# A minibinder on the helical face of an ArsR family regulator

The binder covered a mostly helical surface of its target, a bacterial DNA-binding transcriptional regulator of the ArsR family. Aromatic and aliphatic side chains ran along this face, with charged ones beside them. All structures and outcomes here were computed, and none was measured in an experiment.

Target sequence: MNHITMNHATSMQADAADQVFAALGDATRRAIVKLVAQGPQSVSALATALGVTLTAISQHLRVLQTCGLLRTRKVGRVRMCELDGQGLDVLAQWVTINRRMWEQRFDALDAMLQENPEGK

Starting three-helix binder: PSRWDEILAGLRAIVARILRLETRASPGQRAEAARVKEELRESPRGKPFLEDIFAEVEEEHRRAQAQ

Structure prediction before any mutation:
């Protein structure tokens, strides 16, 4: 039973999670998030730490900012990056929901086997 | 541990359980674990990230067995 309104809301939530997952498909972008998770970082510090050009780091940051994982602000002439809770909330919610669903699928099979241990 | 680290740990724990069930569980659980693994790996938009997590945990699992 499909409802256009419910499908639209579900599609918007799934699109947000898909964007976050797609952004994290690159190992450099994952490394950026890990560094920024330890505290705000300047764009130049990220480029130096990861051994990439400022142009490359800026392209990665744009992707991460678009999906809501990072935000930047200027402090004087320096661009600082920090984690954005929006993208983290999307990812955390996805993990929680799916982890629970898969664990229930596995545990249901365990319960069936204990009630019928041999099946013969 | 940061919020990012907690999220990653959750994903890795799911993957580790899937891999453990594929080798140590009943035939029904092995089949279900294989289905969940394929569902996660064939997600069109999440595939590269999840593939890297599976590869990392599979390598850790292989190294633990070799020790």
């Amino acid at each position: 039973m499909n409802h256009i309104t419910m499908n639209h809301a579900t599609s918007m939530q799934a699109d947000a999670a898909d964007q976050v997952f797609a952004a994290l498909g690159d190992a450099t972008r994952r490394a950026i998030v890990k560094l920024v998770a330890q505290g705000p970082q300047s764009v130049s510090a990220l480029a130096t730490a990861l051994g990439v050009t400022l142009t490359a780091i800026s392209q990665h940051l744009r992707v991460l900012q678009t999906c809501g994982l990072l935000r930047t602000r200027k402090v004087g002439r320096v661009r600082m990056c920090e984690l954005d809770g929006q993208g983290l909330d999307v990812l955390a919610q996805w993990v929680t929901i799916n982890r629970r669903m898969w664990e229930q699928r596995f545990d249901a099979l365990d319960a069936m086997l204990q009630e019928n241990p041999e099946g013969k | 541990p940061s919020r990012w680290d907690e999220i990653l740990a959750g994903l890795r724990a799911i993957v580790a359980r899937i891999l453990r069930l594929e080798t140590r569980a009943s035939p029904g659980q092995r089949a279900e674990a294989a289905r969940v693994k394929e569902e996660l790996r064939e997600s069109p938009r999440g595939k590269p990230f999840l593939e890297d997590i599976f590869a990392e945990v599979e390598e850790e699992h292989r190294r633990a067995q070799a020790q």

Each round was built on, and compared with, the working design, meaning the best so far. Substitutions were carried forward only where stated.

## Around the target's Arg30 and Arg105

With Ala13Ile and Asp52Tyr, in round 1, the binder's predicted hold was about unchanged. Ile13 in helix 1 reached the target's Arg99 more fully than alanine had. Tyr52 in helix 3 still lay against the target's Arg30 but gave up the salt bridge, so a gain and a loss may have cancelled.

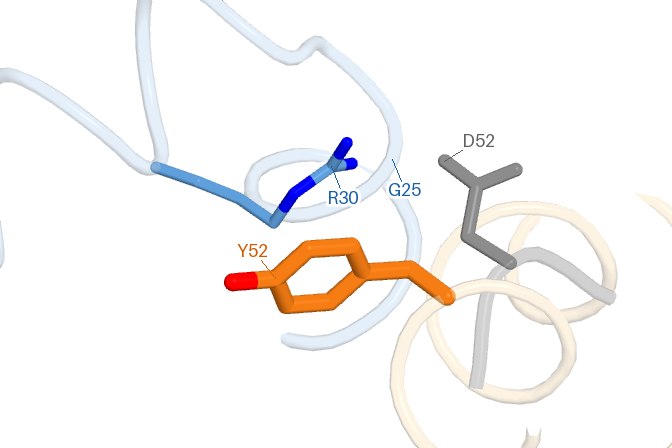
Asp52Tyr beside the target's Gly25 and Arg30, with the old side chain gray, the new one orange and target residues blue. Here and below, any dashes link polar atoms that lie close in one sampled model; the description keeps to bonds found in a majority of the models.

What Ser26Thr and Phe49Trp did in round 2 was boost predicted binding, and both entered the working design. Thr26, in a loop, brushed the target's tail at Pro117 to Gly119 as well as Leu113. The larger Trp49 kept the target's Phe21, Leu24 and Arg30 and added Leu91. Either could have been responsible.

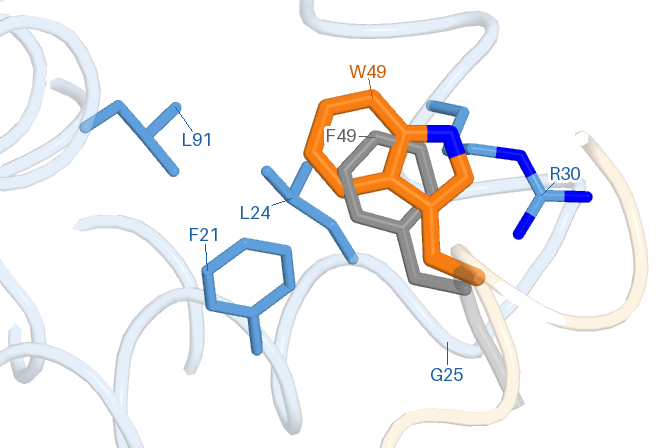
Phe49Trp among the target's Phe21, Leu24, Arg30 and Leu91.

For the Glu32Gln and Lys47Val variant of round 3, predicted affinity fell sharply. Neutral Gln32 in helix 2 stayed against the target's Leu109 but lost the salt bridge to Arg105. The short loop residue Val47 kept the target's Phe21 but not Trp94. Both losses may have contributed.

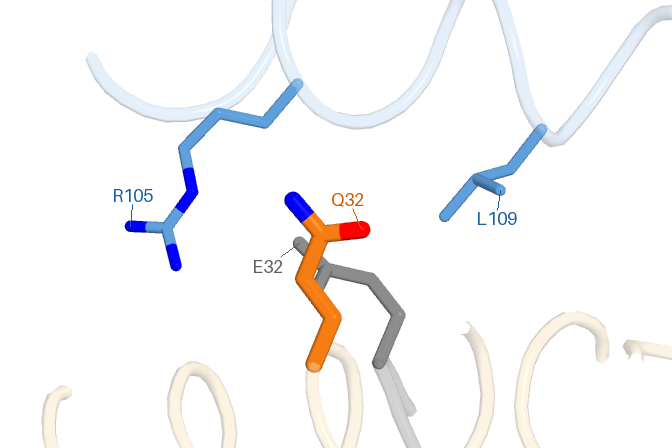
Glu32Gln near the target's Arg105 and Leu109.

## Along helix 1 and its neighbours

With Arg3His and Leu50Val, in round 4, the modelled hold loosened. His3 stayed against the target's Leu88, but the salt bridge to Asp89 became a hydrogen bond, as expected of a shorter, mostly neutral side chain. Val50 still met the target's Phe21, while the binder's Lys47 lost it.

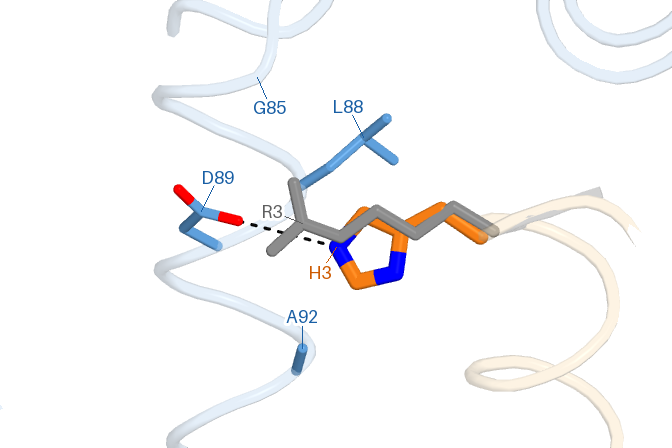
Arg3His beside the target's Leu88 and Asp89.

Round 5 paired Arg3His with Gln29Phe, which reduced predicted binding. His3 this time had no bond to the target's Asp89. Phe29 in helix 2 added the target's Met112 to Leu109 and Leu113, but the wider nonpolar contact brought no net benefit.

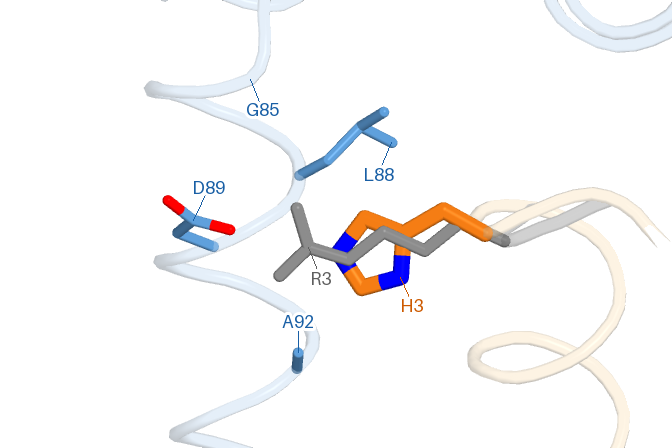
Arg3His with the target's Gly85, Leu88, Asp89 and Ala92.

For Ile14Lys, in round 6, predicted affinity dropped steeply. Ile14 had rested against the target's Arg99, and a lysine there would bring like charges together in place of nonpolar packing. That explanation was tentative, because the variant could not be placed reliably on the target.

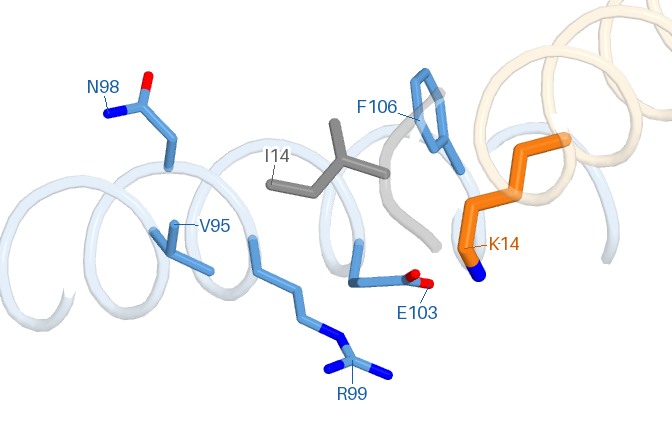
Ile14Lys, laid onto the earlier design's pose, near the target's Val95, Arg99 and Phe106.

With Ile14Val and Ile18Thr, in round 7, the predicted grip weakened. Val14 still reached the target's Arg99, but the smaller, polar Thr18 lost its footing on Phe106. The binder's Leu50 also left the target's Phe21. Reduced nonpolar bulk was a plausible cause.

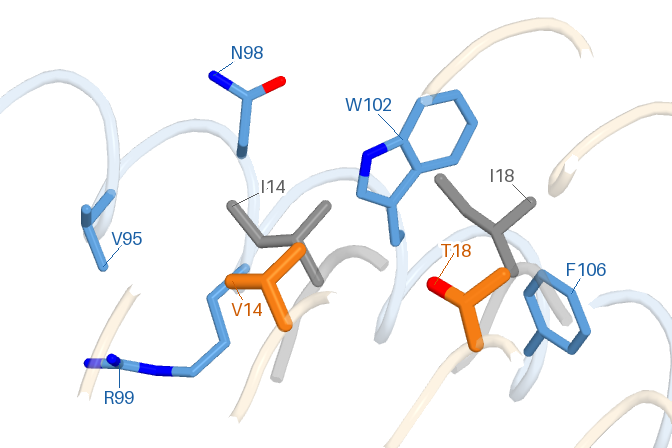
Ile14Val and Ile18Thr facing the target's Arg99, Trp102 and Phe106.

Arg24His, in round 8, left predicted binding about as it was. Arg24 had only grazed the target's Asp110, Leu113 and Gln114, and histidine made no lasting contact, so there was probably little to lose.

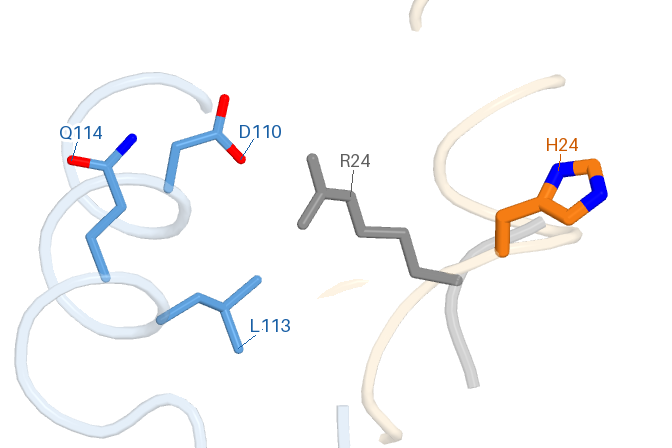
Arg24His near the target's Asp110, Leu113 and Gln114.

For the Leu21Val and Pro48Lys variant of round 9, computed affinity fell. The shorter Val21 kept the target's Phe106 but no longer reached Leu109. Lys48 in helix 3 made fuller contact with the target's Gly25, without rescuing the pair.

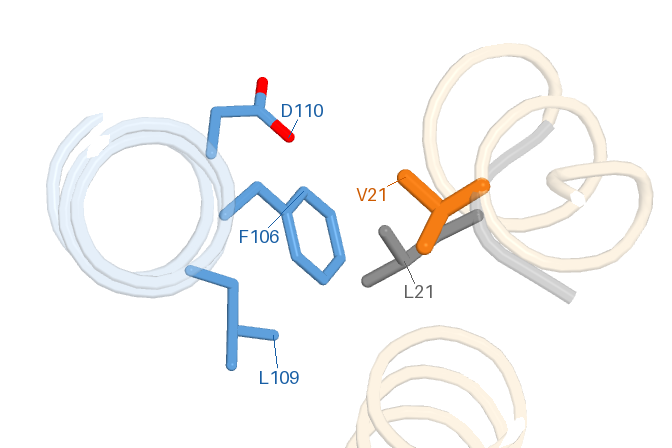
Leu21Val beside the target's Phe106, Leu109 and Asp110.

## Edges of the interface

With Glu39Asp and Arg45Leu, in round 10, the predicted hold slackened. Asp39 kept its charge but lost the salt bridge to the target's Arg105, presumably for lack of reach. Loop residue 45 traded glancing contacts around the target's Asp18 for Phe21 and Trp94, while the binder's Lys47 and Leu50 both left Phe21.

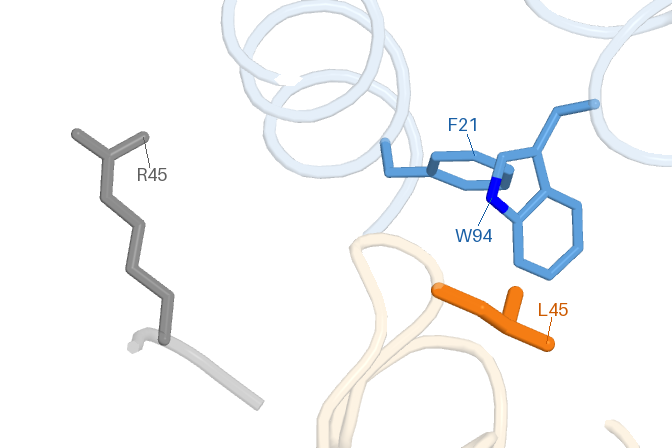
Arg45Leu by the target's Phe21 and Trp94, with the old binder laid onto the new pose.

What Arg3Pro did in round 11 was cut predicted binding severely. Proline retained neither the packing against the target's Leu88 and Asp89 nor the salt bridge to the latter. As a lone substitution, it suggested that arginine anchored this end of helix 1.

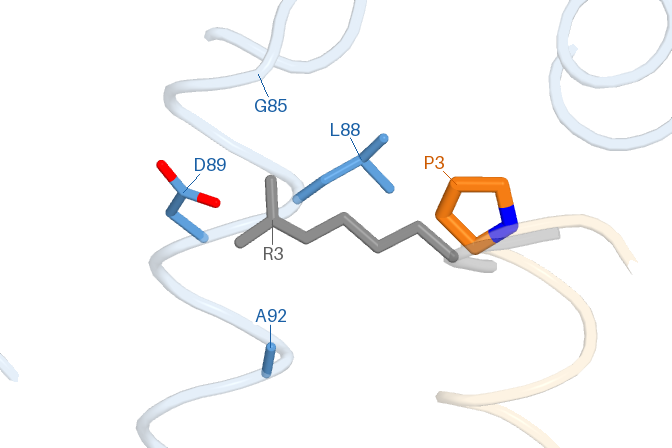
Arg3Pro opposite the target's Leu88 and Asp89.

For Arg3His with Leu21Met, in round 12, predicted affinity declined. His3 touched only the target's Leu88, and Met21 kept Phe106 but lost Leu109. Every histidine variant at position 3 fared worse, though each carried a second substitution.

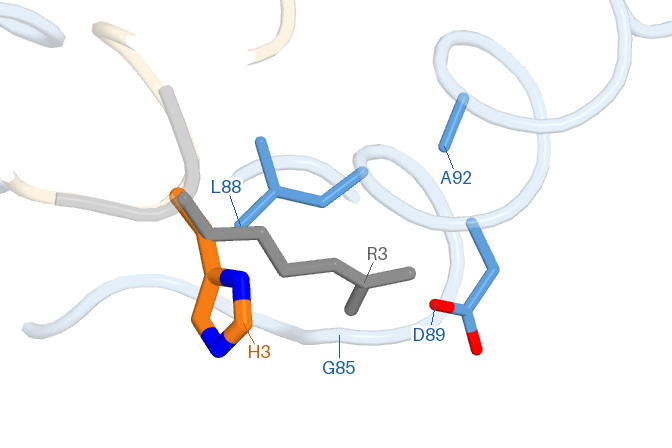
Arg3His next to the target's Leu88, Asp89 and Ala92.

With Asp52Lys, in round 13, the modelled hold loosened. Lysine lay against the target's Arg30, replacing a salt bridge with like charges. Since neutral tyrosine had been tolerated in round 1, albeit with a partner, repulsion may have mattered more than the missing bridge.

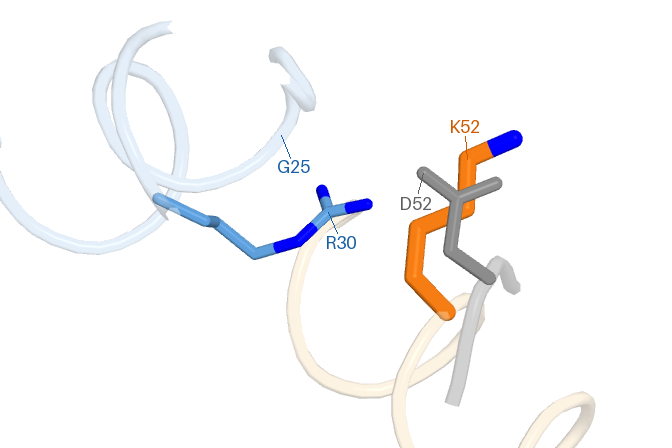
Asp52Lys near the target's Gly25 and Arg30.

Trp4Phe, in round 14, reduced predicted binding. Tryptophan had spanned the target's Leu24, Val33, Lys34 and Ala37, whereas phenylalanine kept only Val33 and picked up Leu88. The smaller ring apparently could not cover this broad patch.

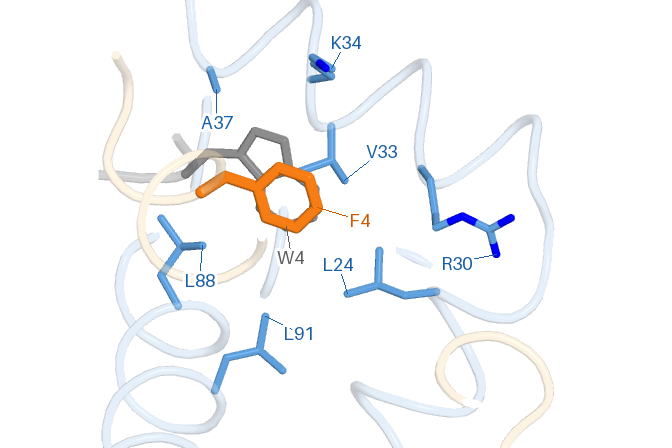
Trp4Phe among the target's Leu24, Val33, Lys34, Ala37 and Leu88.

## The target's Phe106 and Phe21 patches

For Ile18Met, in round 15, predicted affinity rose, and the substitution joined the working design. The longer, flexible methionine kept the target's Phe106 and extended to Leu109. The binder's Leu21 gained the target's Asp110 and Leu113, and its Arg24 also settled against Leu113. This closer fit seemingly outweighed losses that included the bridge from binder Glu32 to target Arg105.

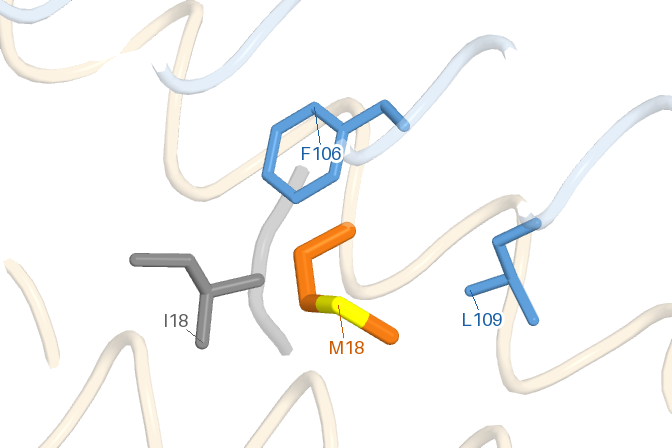
Ile18Met beside the target's Phe106 and Leu109.

With Arg17Lys, in round 16, the predicted hold weakened. Arginine had bridged the target's Glu103, Asp107 and Asp110. Lysine stayed against Phe106 but bridged only Asp107, suggesting that this acidic cluster suited the broad guanidinium group better than a compact amine.

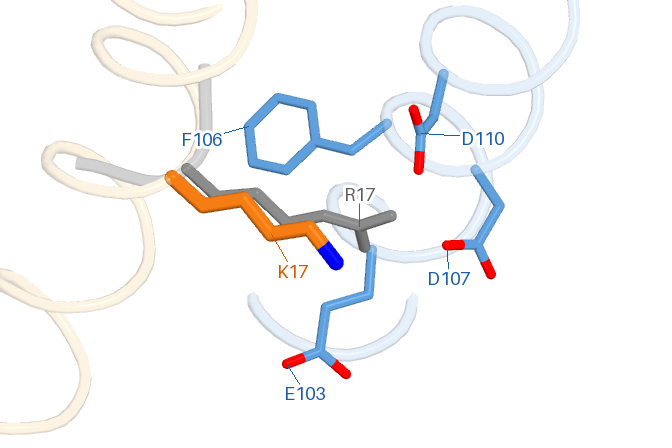
Arg17Lys facing the target's Glu103, Phe106, Asp107 and Asp110.

What Arg24Tyr and Arg45Tyr did in round 17 was lower predicted binding. Arg24 by now bridged the target's Asp110 and touched Leu113, and tyrosine did neither. Tyr45 gained the target's Ala17, Asp18, Phe21 and Trp94, but the binder's Leu50 lost Phe21 and Trp94, and its Leu11 lost Trp94. As in round 10, the new side chain may have displaced existing packing.

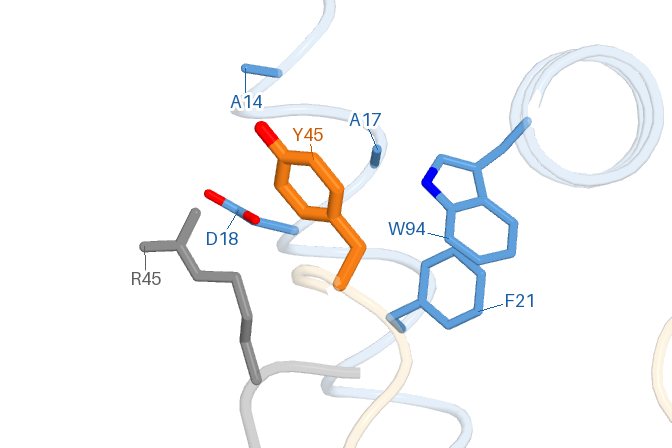
Arg45Tyr by the target's Ala17, Asp18, Phe21 and Trp94, with the old binder laid onto the new pose.

For the Pro44Val and Trp49Phe variant of round 18, predicted affinity rose, and both were kept. Position 44, in helix 2, had no lasting target contact before or after. The restored Phe49 kept the target's Phe21, Leu24 and Arg30 but gave up Leu91, and binder Glu32 regained its bridge to target Arg105. The contacts did not clearly explain the gain.

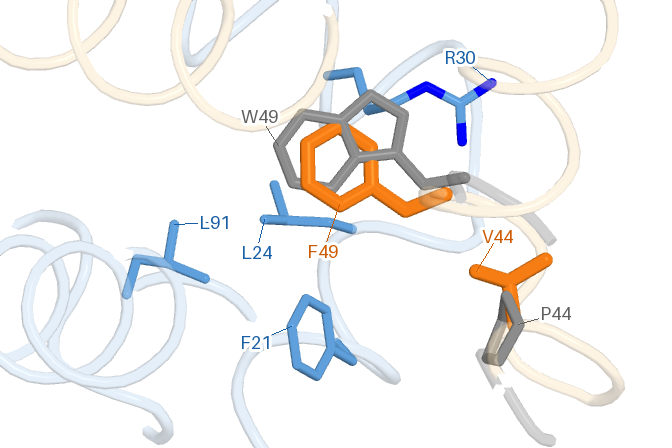
Trp49Phe and Pro44Val, shown with the target's Phe21, Leu24, Arg30 and Leu91.

## The whole interface

The round 18 design was the best overall. It differed from the start by Ile18Met, Ser26Thr and Pro44Val, and was predicted to bind far better, with a confidently modelled interface. Its Thr26 hydrogen-bonded to the backbone of the target's Pro117.

Final binder: PSRWDEILAGLRAIVARMLRLETRATPGQRAEAARVKEELRESVRGKPFLEDIFAEVEEEHRRAQAQ

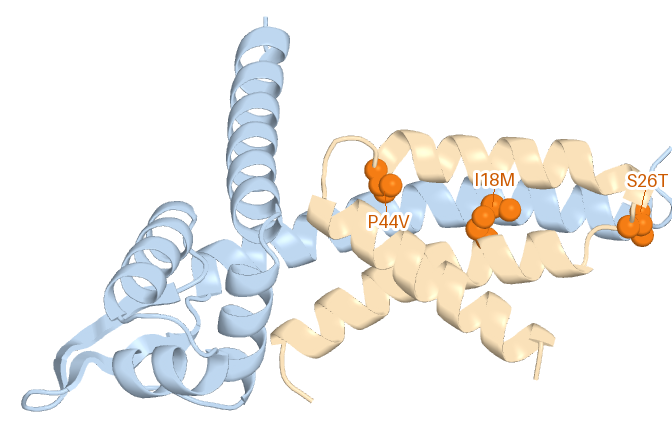
The final complex, with the target pale blue, the binder pale orange and side chains that differ from the start as orange spheres.

The predictions favored substantial nonpolar side chains along helix 1: tryptophan at 4 over the target's Leu24, Val33 and Ala37, isoleucine at 14 by Arg99, and methionine at 18 with leucine at 21 around Phe106. In helix 3, an aromatic residue at 49 and leucine at 50 covered the target's Phe21.

Among charged positions, they favored arginine at 3 for the target's Asp89 and at 17 for its acidic cluster. Less directly, they supported glutamates at 32 and 39 facing the target's Arg105. They disfavored lysine at 14 or 52 beside target arginines, proline at 3 and a smaller ring at 4. In paired substitutions, shorter side chains at 18 or 21 and hydrophobic ones at 45 also fared worse.